# Reshaping a minibinder for a Paenibacillus protein

Our target was a putative transcriptional regulator from Paenibacillus, possibly just one domain of it. Its binding site was made mostly of loops, with prolines scattered among charged and polar residues.

Target sequence: MLSLSTDEQSLLVYEALASKPRLAILRMVAEQPLSVKEIADRLSFSSATVTVHIRKLEEAGLLLCRAAPGKHGQQKICSLTHAQFEGRFDKQRHADHSYTCSIRVGHYTDYAIKPTCGLAASSGFIGQIDDPRYFSDPLHFNADVIWFGEGYVEYRIPNYLLKYQQLERLEISLEMCSEAPGANENWPSDIFFELNRRHVGTWTCPGDFGDKRGALNPDWWPRINKTQYGLLKIITINEEGSFIDGLPLSGVTIRDLDLAYGADIPLRIGVAPDARHVGGVTLFGQQFGNYNQNIEVEFRCKPSGAPPR

The starting 71-residue minibinder: MDSEIERERRFRELISRLWDALFGEDGDLDEIERLLDELREVGPDFESADVLEYLRRQYEELRRQRRRRRR

Backbone model:
Amino acid sequence: MLSLSTDEQSLLVYEALASKPRLAILRMVAEQPLSVKEIADRLSFSSATVTVHIRKLEEAGLLLCRAAPGKHGQQKICSLTHAQFEGRFDKQRHADHSYTCSIRVGHYTDYAIKPTCGLAASSGFIGQIDDPRYFSDPLHFNADVIWFGEGYVEYRIPNYLLKYQQLERLEISLEMCSEAPGANENWPSDIFFELNRRHVGTWTCPGDFGDKRGALNPDWWPRINKTQYGLLKIITINEEGSFIDGLPLSGVTIRDLDLAYGADIPLRIGVAPDARHVGGVTLFGQQFGNYNQNIEVEFRCKPSGAPPR
Amino acid sequence: MDSEIERERRFRELISRLWDALFGEDGDLDEIERLLDELREVGPDFESADVLEYLRRQYEELRRQRRRRRR
Repeated sequence: MLSLSTDEQSLLVYEALASKPRLAILRMVAEQPLSVKEIADRLSFSSATVTVHIRKLEEAGLLLCRAAPGKHGQQKICSLTHAQFEGRFDKQRHADHSYTCSIRVGHYTDYAIKPTCGLAASSGFIGQIDDPRYFSDPLHFNADVIWFGEGYVEYRIPNYLLKYQQLERLEISLEMCSEAPGANENWPSDIFFELNRRHVGTWTCPGDFGDKRGALNPDWWPRINKTQYGLLKIITINEEGSFIDGLPLSGVTIRDLDLAYGADIPLRIGVAPDARHVGGVTLFGQQFGNYNQNIEVEFRCKPSGAPPR
Repeated sequence: MDSEIERERRFRELISRLWDALFGEDGDLDEIERLLDELREVGPDFESADVLEYLRRQYEELRRQRRRRRR
């Protein structure tokens, strides 16, 4: 989460956002990382024009751009630095009211899954693909991509909230897609999310994407008949309900989660056996797919001046 | 839906059923053999031939273990 206010640093971000071309760039890159050439082609702009816009977005901290091999030598691949931002007019200090944690996709503490399935680290596959017993292998902690056809994995989100803090929002960001045997952009899956044993909602993922190579995938990752990337999703639970990318998922509020002081928070992600679309799920961490991140969790508490409840 | 999508769905179904039969409740050896044969027909090109060979080795080990229990 990028936090903005009325200070001079925030002005750079507001100036970068005040542009139809730059908003279009952000929308495109939000779906997947793109090269400067790809952005230019889609907008019907010159590469020089796009480079100026990219520079402004970079300077504002909204894009991360890196060199990568391309057809004609190095190309510049641009990705989002933040999934969303929040603006405030008061001088509240955000660091005092929020914290984040990062959970690698292999760091689940429980699972019940069925094939097709597997795990991989940047160095290679972990064990035998389609053998679900490798989800218990000690090396599973090294996985940066996992996939399964049905069932769930469970993570334990550490809970560092203090007794006097009032949590107003919990946000979870991750890259995911469905799980076809190879890759198939028309492979729907009803992926559910459970927090603190409460069903937060179900999102129907459209497919398992393999039409382009994932920008981060290791060179050894298969190029054909294999998942390449997912979609970056942001699940938000607040005082109004639960949302995915700002769209309603359910009426489950932060209060309904009934989070307890000193207790970690189970997070389950999966596909129920009785779902309408049992299309599996692929979870991407760092070094795979299009977004170089783990499962990112943000806790946001009410400001210290708020009345206790 | 086209024949490739149907093959993908069948492949996934066969893998899931095969693992249930091999490692779940007491599996029917004849059913496992039929599933392995059908998997060979449906989709070695979705996964490496290694997956099919790996599953066949698990089946042979299960057969061997059941013979030992009867003796």

Binder helix 1 lay across the site, from target P181 and W187, past P115, to the stretch from D130 to R133. Helices 2 and 3 added further contacts.

Every structure and outcome here was computed, and no affinity was measured. In each round, a script made substitutions in the best binder so far, which I'll call the working design.

## 1. E47L

We began with E47L, in a binder loop where the glutamate sat near another negative charge, target D130. The predicted direction for binding was downward. The binder no longer had a reliable placement, and the contacts did not explain why removing an apparent repulsion hurt. E47 stayed.

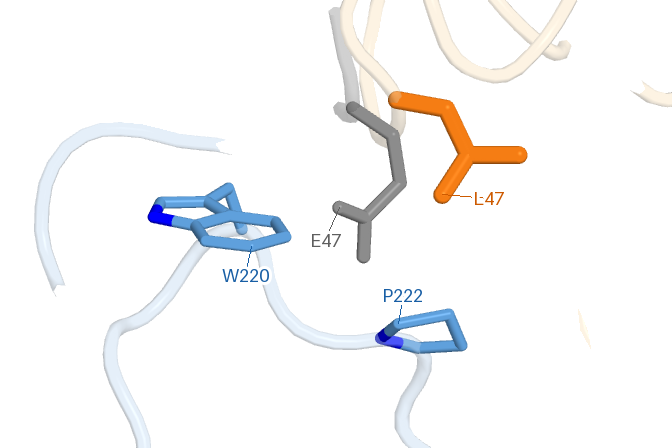
E47L with target W220 and P222, the old binder laid onto the new pose, showing the old side chain in gray, the new in orange and target residues in blue. Only one of the repeated predictions is pictured each time, with dashes for its possible hydrogen bonds; the description keeps to bonds found in a majority of the models.

## 2. R9L+F11S

On binder helix 1, R9 rested against target W187, and F11 against target T116 and P181. With R9L+F11S, binding was expected to suffer. No convincing arrangement emerged. Lost packing was a plausible cause, but neither substitution could be blamed alone, and both were dropped.

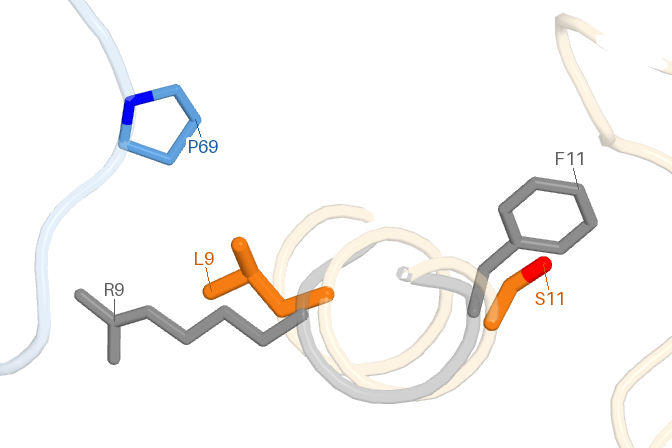
R9L+F11S with target P69, the old binder overlaid on the new pose.

## 3. E8V+Y54K

Binder E8, on helix 1, touched target P181 and W187 and hydrogen-bonded to N184. Binder Y54, on helix 3, lay against target Q128 and D131, with hydrogen bonds to D131 and R133. The complex bearing E8V+Y54K was predicted to be looser than that of the working design. Its geometry was uncertain, and the two effects could not be separated. We still had our starting sequence.

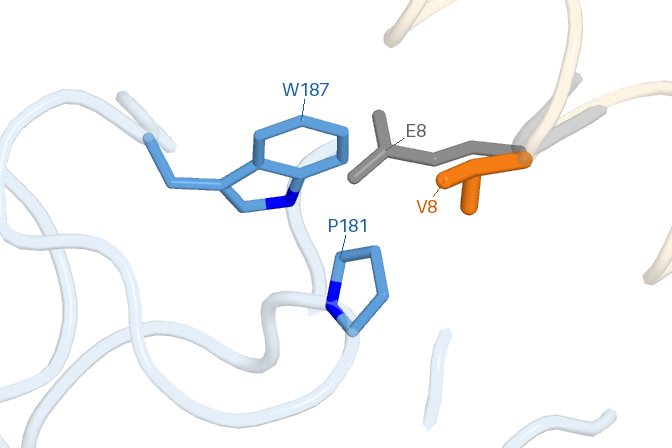
E8V with target P181 and W187, the old binder superimposed on the new pose.

## 4. F23L

Binder F23, on helix 1, leaned on target R133. The thing to know about F23L is that it strengthened the modelled interaction. Leucine only grazed R133, but binder W19 now packed against that arginine, and binder Q58 hydrogen-bonded to it. Perhaps removing the ring let R133 settle against these other partners. F23L entered the working design.

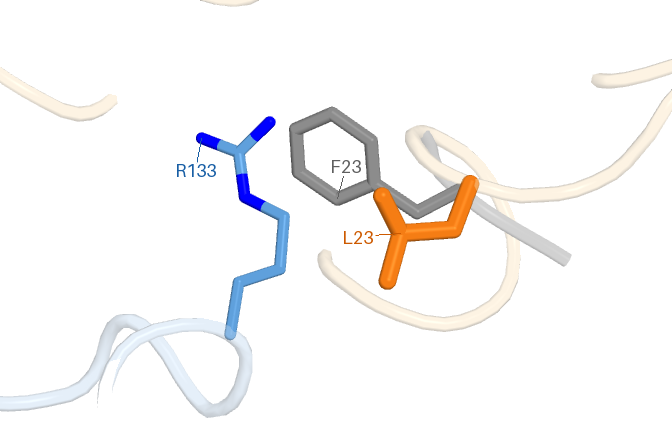
F23L beside target R133.

## 5. W19R

On helix 1, binder W19 spanned target P115 and D130 through R133, and hydrogen-bonded to the D130 backbone. For W19R, predicted binding went sharply downward. The binder could not be placed with confidence, which suggested that a flexible, charged chain was a poor replacement for a broad aromatic ring. W19 remained.

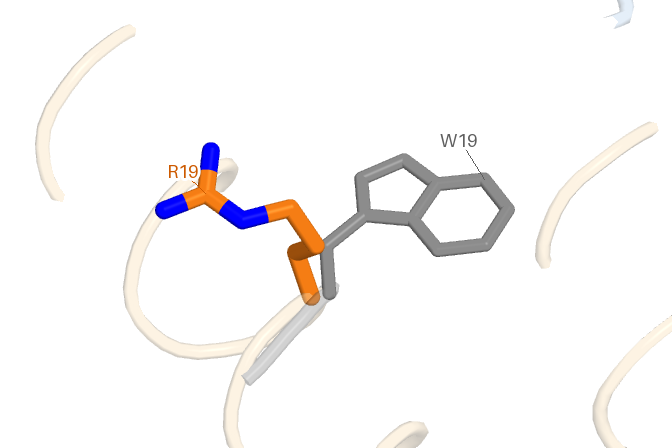
W19R, the old binder laid onto the new pose, with no target residue close enough to draw.

## 6. S16Q

Binder S16, also on helix 1, just brushed target K114 and P115. With S16Q, binding was expected to be severely compromised. No dependable pose was found. This position may have had room only for a small side chain, though the contacts could not establish that. Serine was kept.

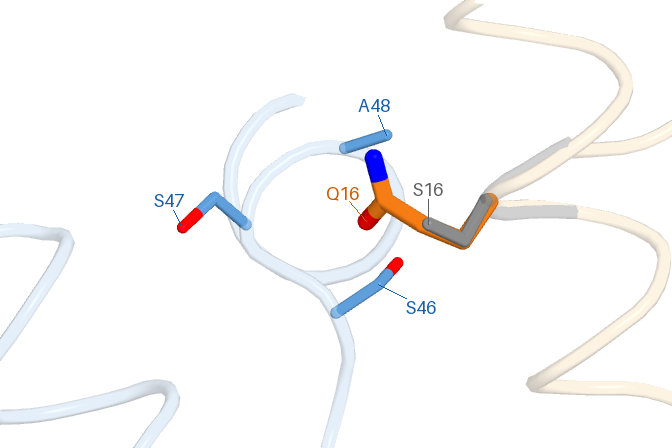
S16Q with target S46, S47 and A48, the old binder overlaid on the new pose.

## 7. R12K+Y54H

Binder R12, on helix 1, hydrogen-bonded to the backbones of target G149 and V278 and touched G279. Binder Y54 still met target Q128 and D131. The complex bearing R12K+Y54H was predicted to be tighter.

Lysine hydrogen-bonded instead to target T116 and the E179 backbone, and lay against P181 and W187. Histidine preserved tyrosine's contacts, including the hydrogen bond to D131, while binder E8 lost its packing against target N184. The smaller side chains may have fitted more easily, but neither could take sole credit. Both were carried forward.

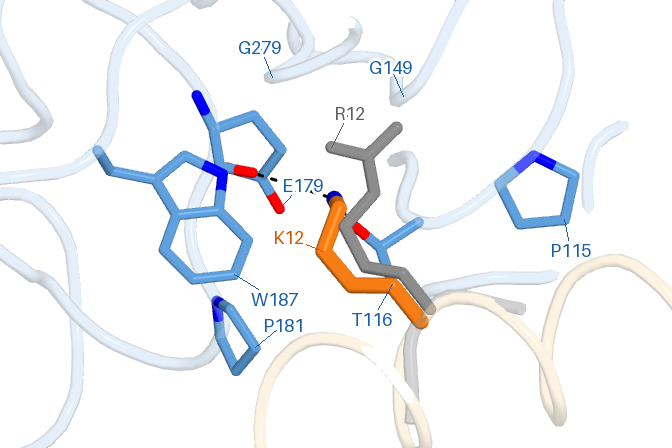
R12K among target P115, T116, G149, E179, P181, W187 and G279.

## 8. L23N

In the working design, binder L23 now rested against target R133. What mattered about L23N was that it greatly weakened the computed interaction. The binder's placement became unreliable, possibly because short, polar asparagine offered too little hydrocarbon surface for this patch. Leucine stayed.

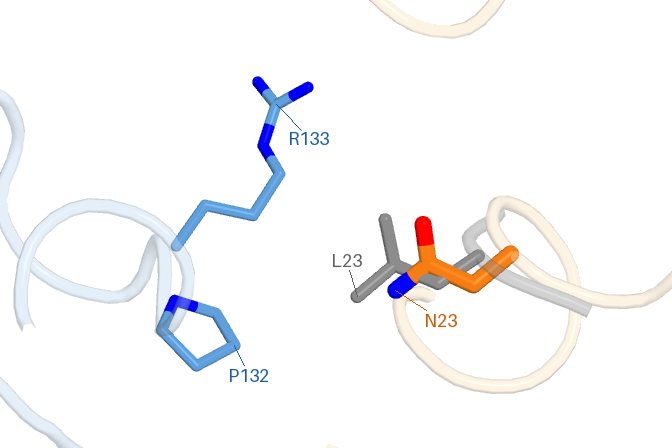
L23N with target P132 and R133.

## 9. E8A

Binder E8 still touched target P181 and W187 and hydrogen-bonded to N184. For E8A, the predicted direction was upward. Alanine gave up the hydrogen bond but kept both ring contacts. Meanwhile, binder K12 left target T116 and E179 to hydrogen-bond to the G149 and V278 backbones.

A methyl group probably suited those rings better than a carboxylate did. Valine, you'll recall, had come paired with Y54K, so it was no clean test of that idea. E8A joined the working design.

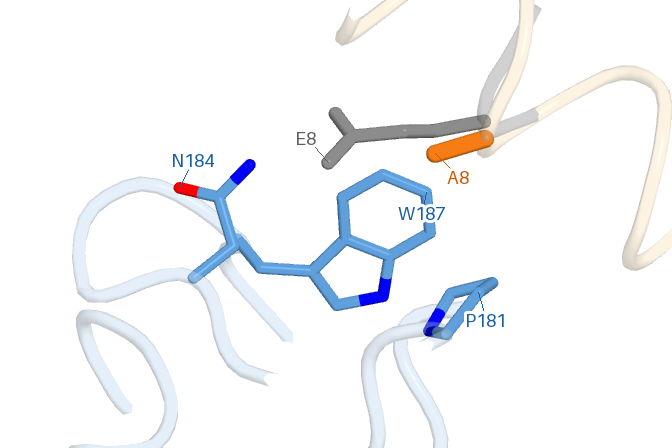
E8A with target P181, N184 and W187.

## 10. A8Y

Binder A8 sat against target P181 and W187. With A8Y in place, binding was expected to be much poorer. Tyrosine added contact with target A180 and a hydrogen bond to T116, and binder I5 reached target W187. But binder F11 lost target P181, and binder K12 lost target G149. The extra bulk apparently cost its neighbours more than the new contacts repaid, and alanine was retained.

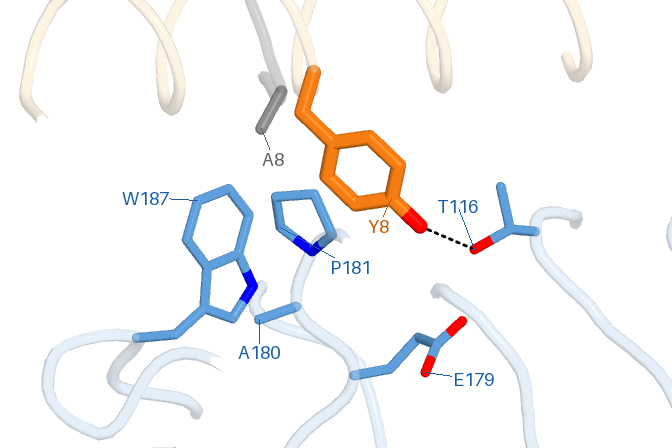
A8Y among target T116, E179, A180, P181 and W187.

## 11. W19V

Binder W19 still covered target P115 and D130 through R133. The complex bearing W19V was predicted to be far looser. Valine reached only the two target prolines, P115 and P132, and made no hydrogen bond. Binder L23 picked up target P132, while binder F11 lost target T116. Valine seemed too small to span the patch, and it was discarded.

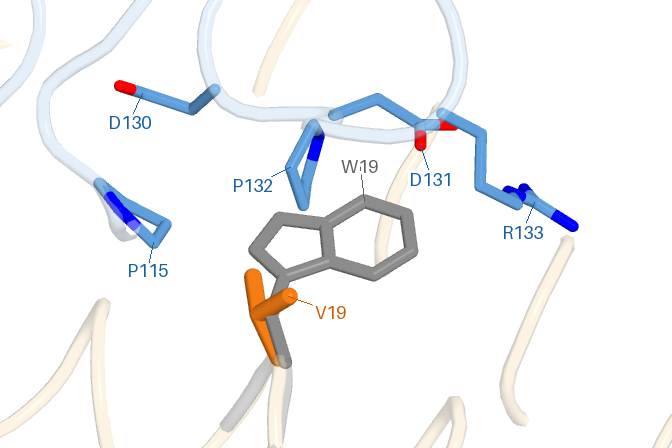
W19V with target P115, D130, D131, P132 and R133.

## 12. W19K

W19K replaced that same binder tryptophan, with its broad packing and its hydrogen bond to the target D130 backbone. The thing to know here is that the modelled interaction weakened drastically. No trustworthy pose emerged. Like arginine, lysine could donate hydrogen bonds but presumably could not replace the ring's surface. W19 stayed.

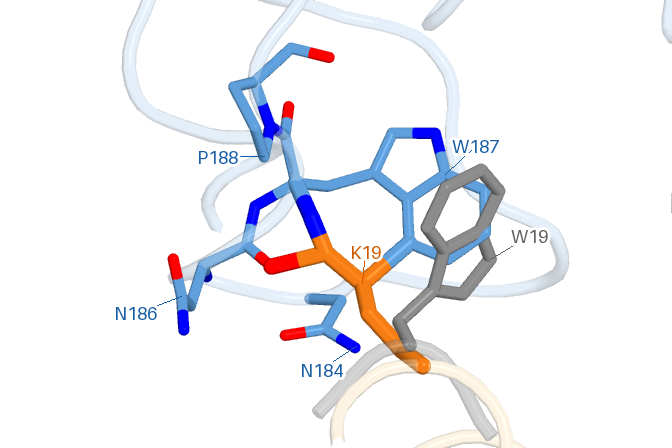
W19K with target N184, N186, W187 and P188, the old binder superimposed on the new pose.

## 13. L23R

Binder L23 lay against target R133. For L23R, predicted binding showed essentially no change. Arginine made only glancing contact with target P132, and binder W19 lost its packing against target D130. Arginine's long hydrocarbon stem may have stood in for leucine where asparagine could not. The working design kept leucine.

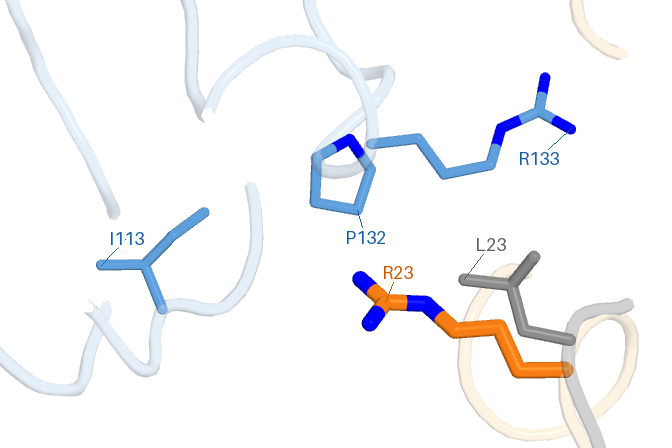
L23R with target I113, P132 and R133.

## 14. D45H

On helix 2, binder D45 made a backbone hydrogen bond to target N225. With D45H, binding was expected to improve. Histidine itself had no stable target contact, but binder K12 regained packing against target T116, and binder E47 was no longer close to target D130. The benefit may therefore have been indirect, through a shift that eased charge repulsion. D45H was kept.

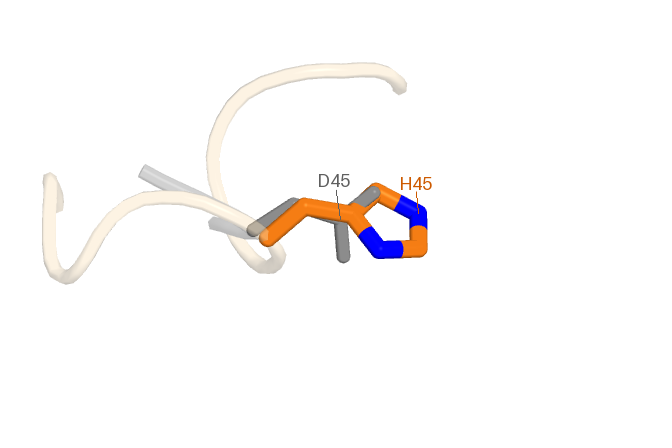
D45H, with no target residue near enough to draw.

## What this target wanted from a binder

The best design carried E8A+R12K+F23L+D45H+Y54H. Its interface was confidently modelled, and it was predicted to bind far better than the start.

Its sequence: MDSEIERARRFKELISRLWDALLGEDGDLDEIERLLDELREVGPHFESADVLEHLRRQYEELRRQRRRRRR

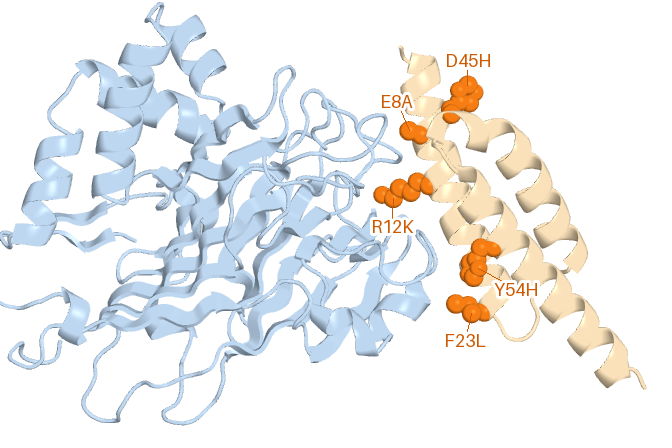
The whole final complex, with the target pale blue, the binder pale orange and side chains that differ from the start as orange spheres.

So what did the predictions favor? Binder helix 1 carried most of the interface. Position 19 called for tryptophan, spread over target P115 and D130 through R133. Alanine suited binder position 8, against target P181 and W187, and leucine suited binder position 23, where arginine was also tolerated. Binder K12 offered hydrogen bonds to the target backbone and binder H54 engaged target D131, though these two were favored only as a pair. Histidine was preferred to aspartate at binder position 45. Binder R9, F11, I15, F46 and V51 supplied further packing, and Q58 a hydrogen bond, but none was tested alone.

On the binder, the predictions argued against a small or positively charged residue at 19, a bulky ring at 8, glutamine at 16, asparagine at 23 and leucine at 47. They tended to favor side chains that let their neighbours engage the target, even at the price of a contact of their own.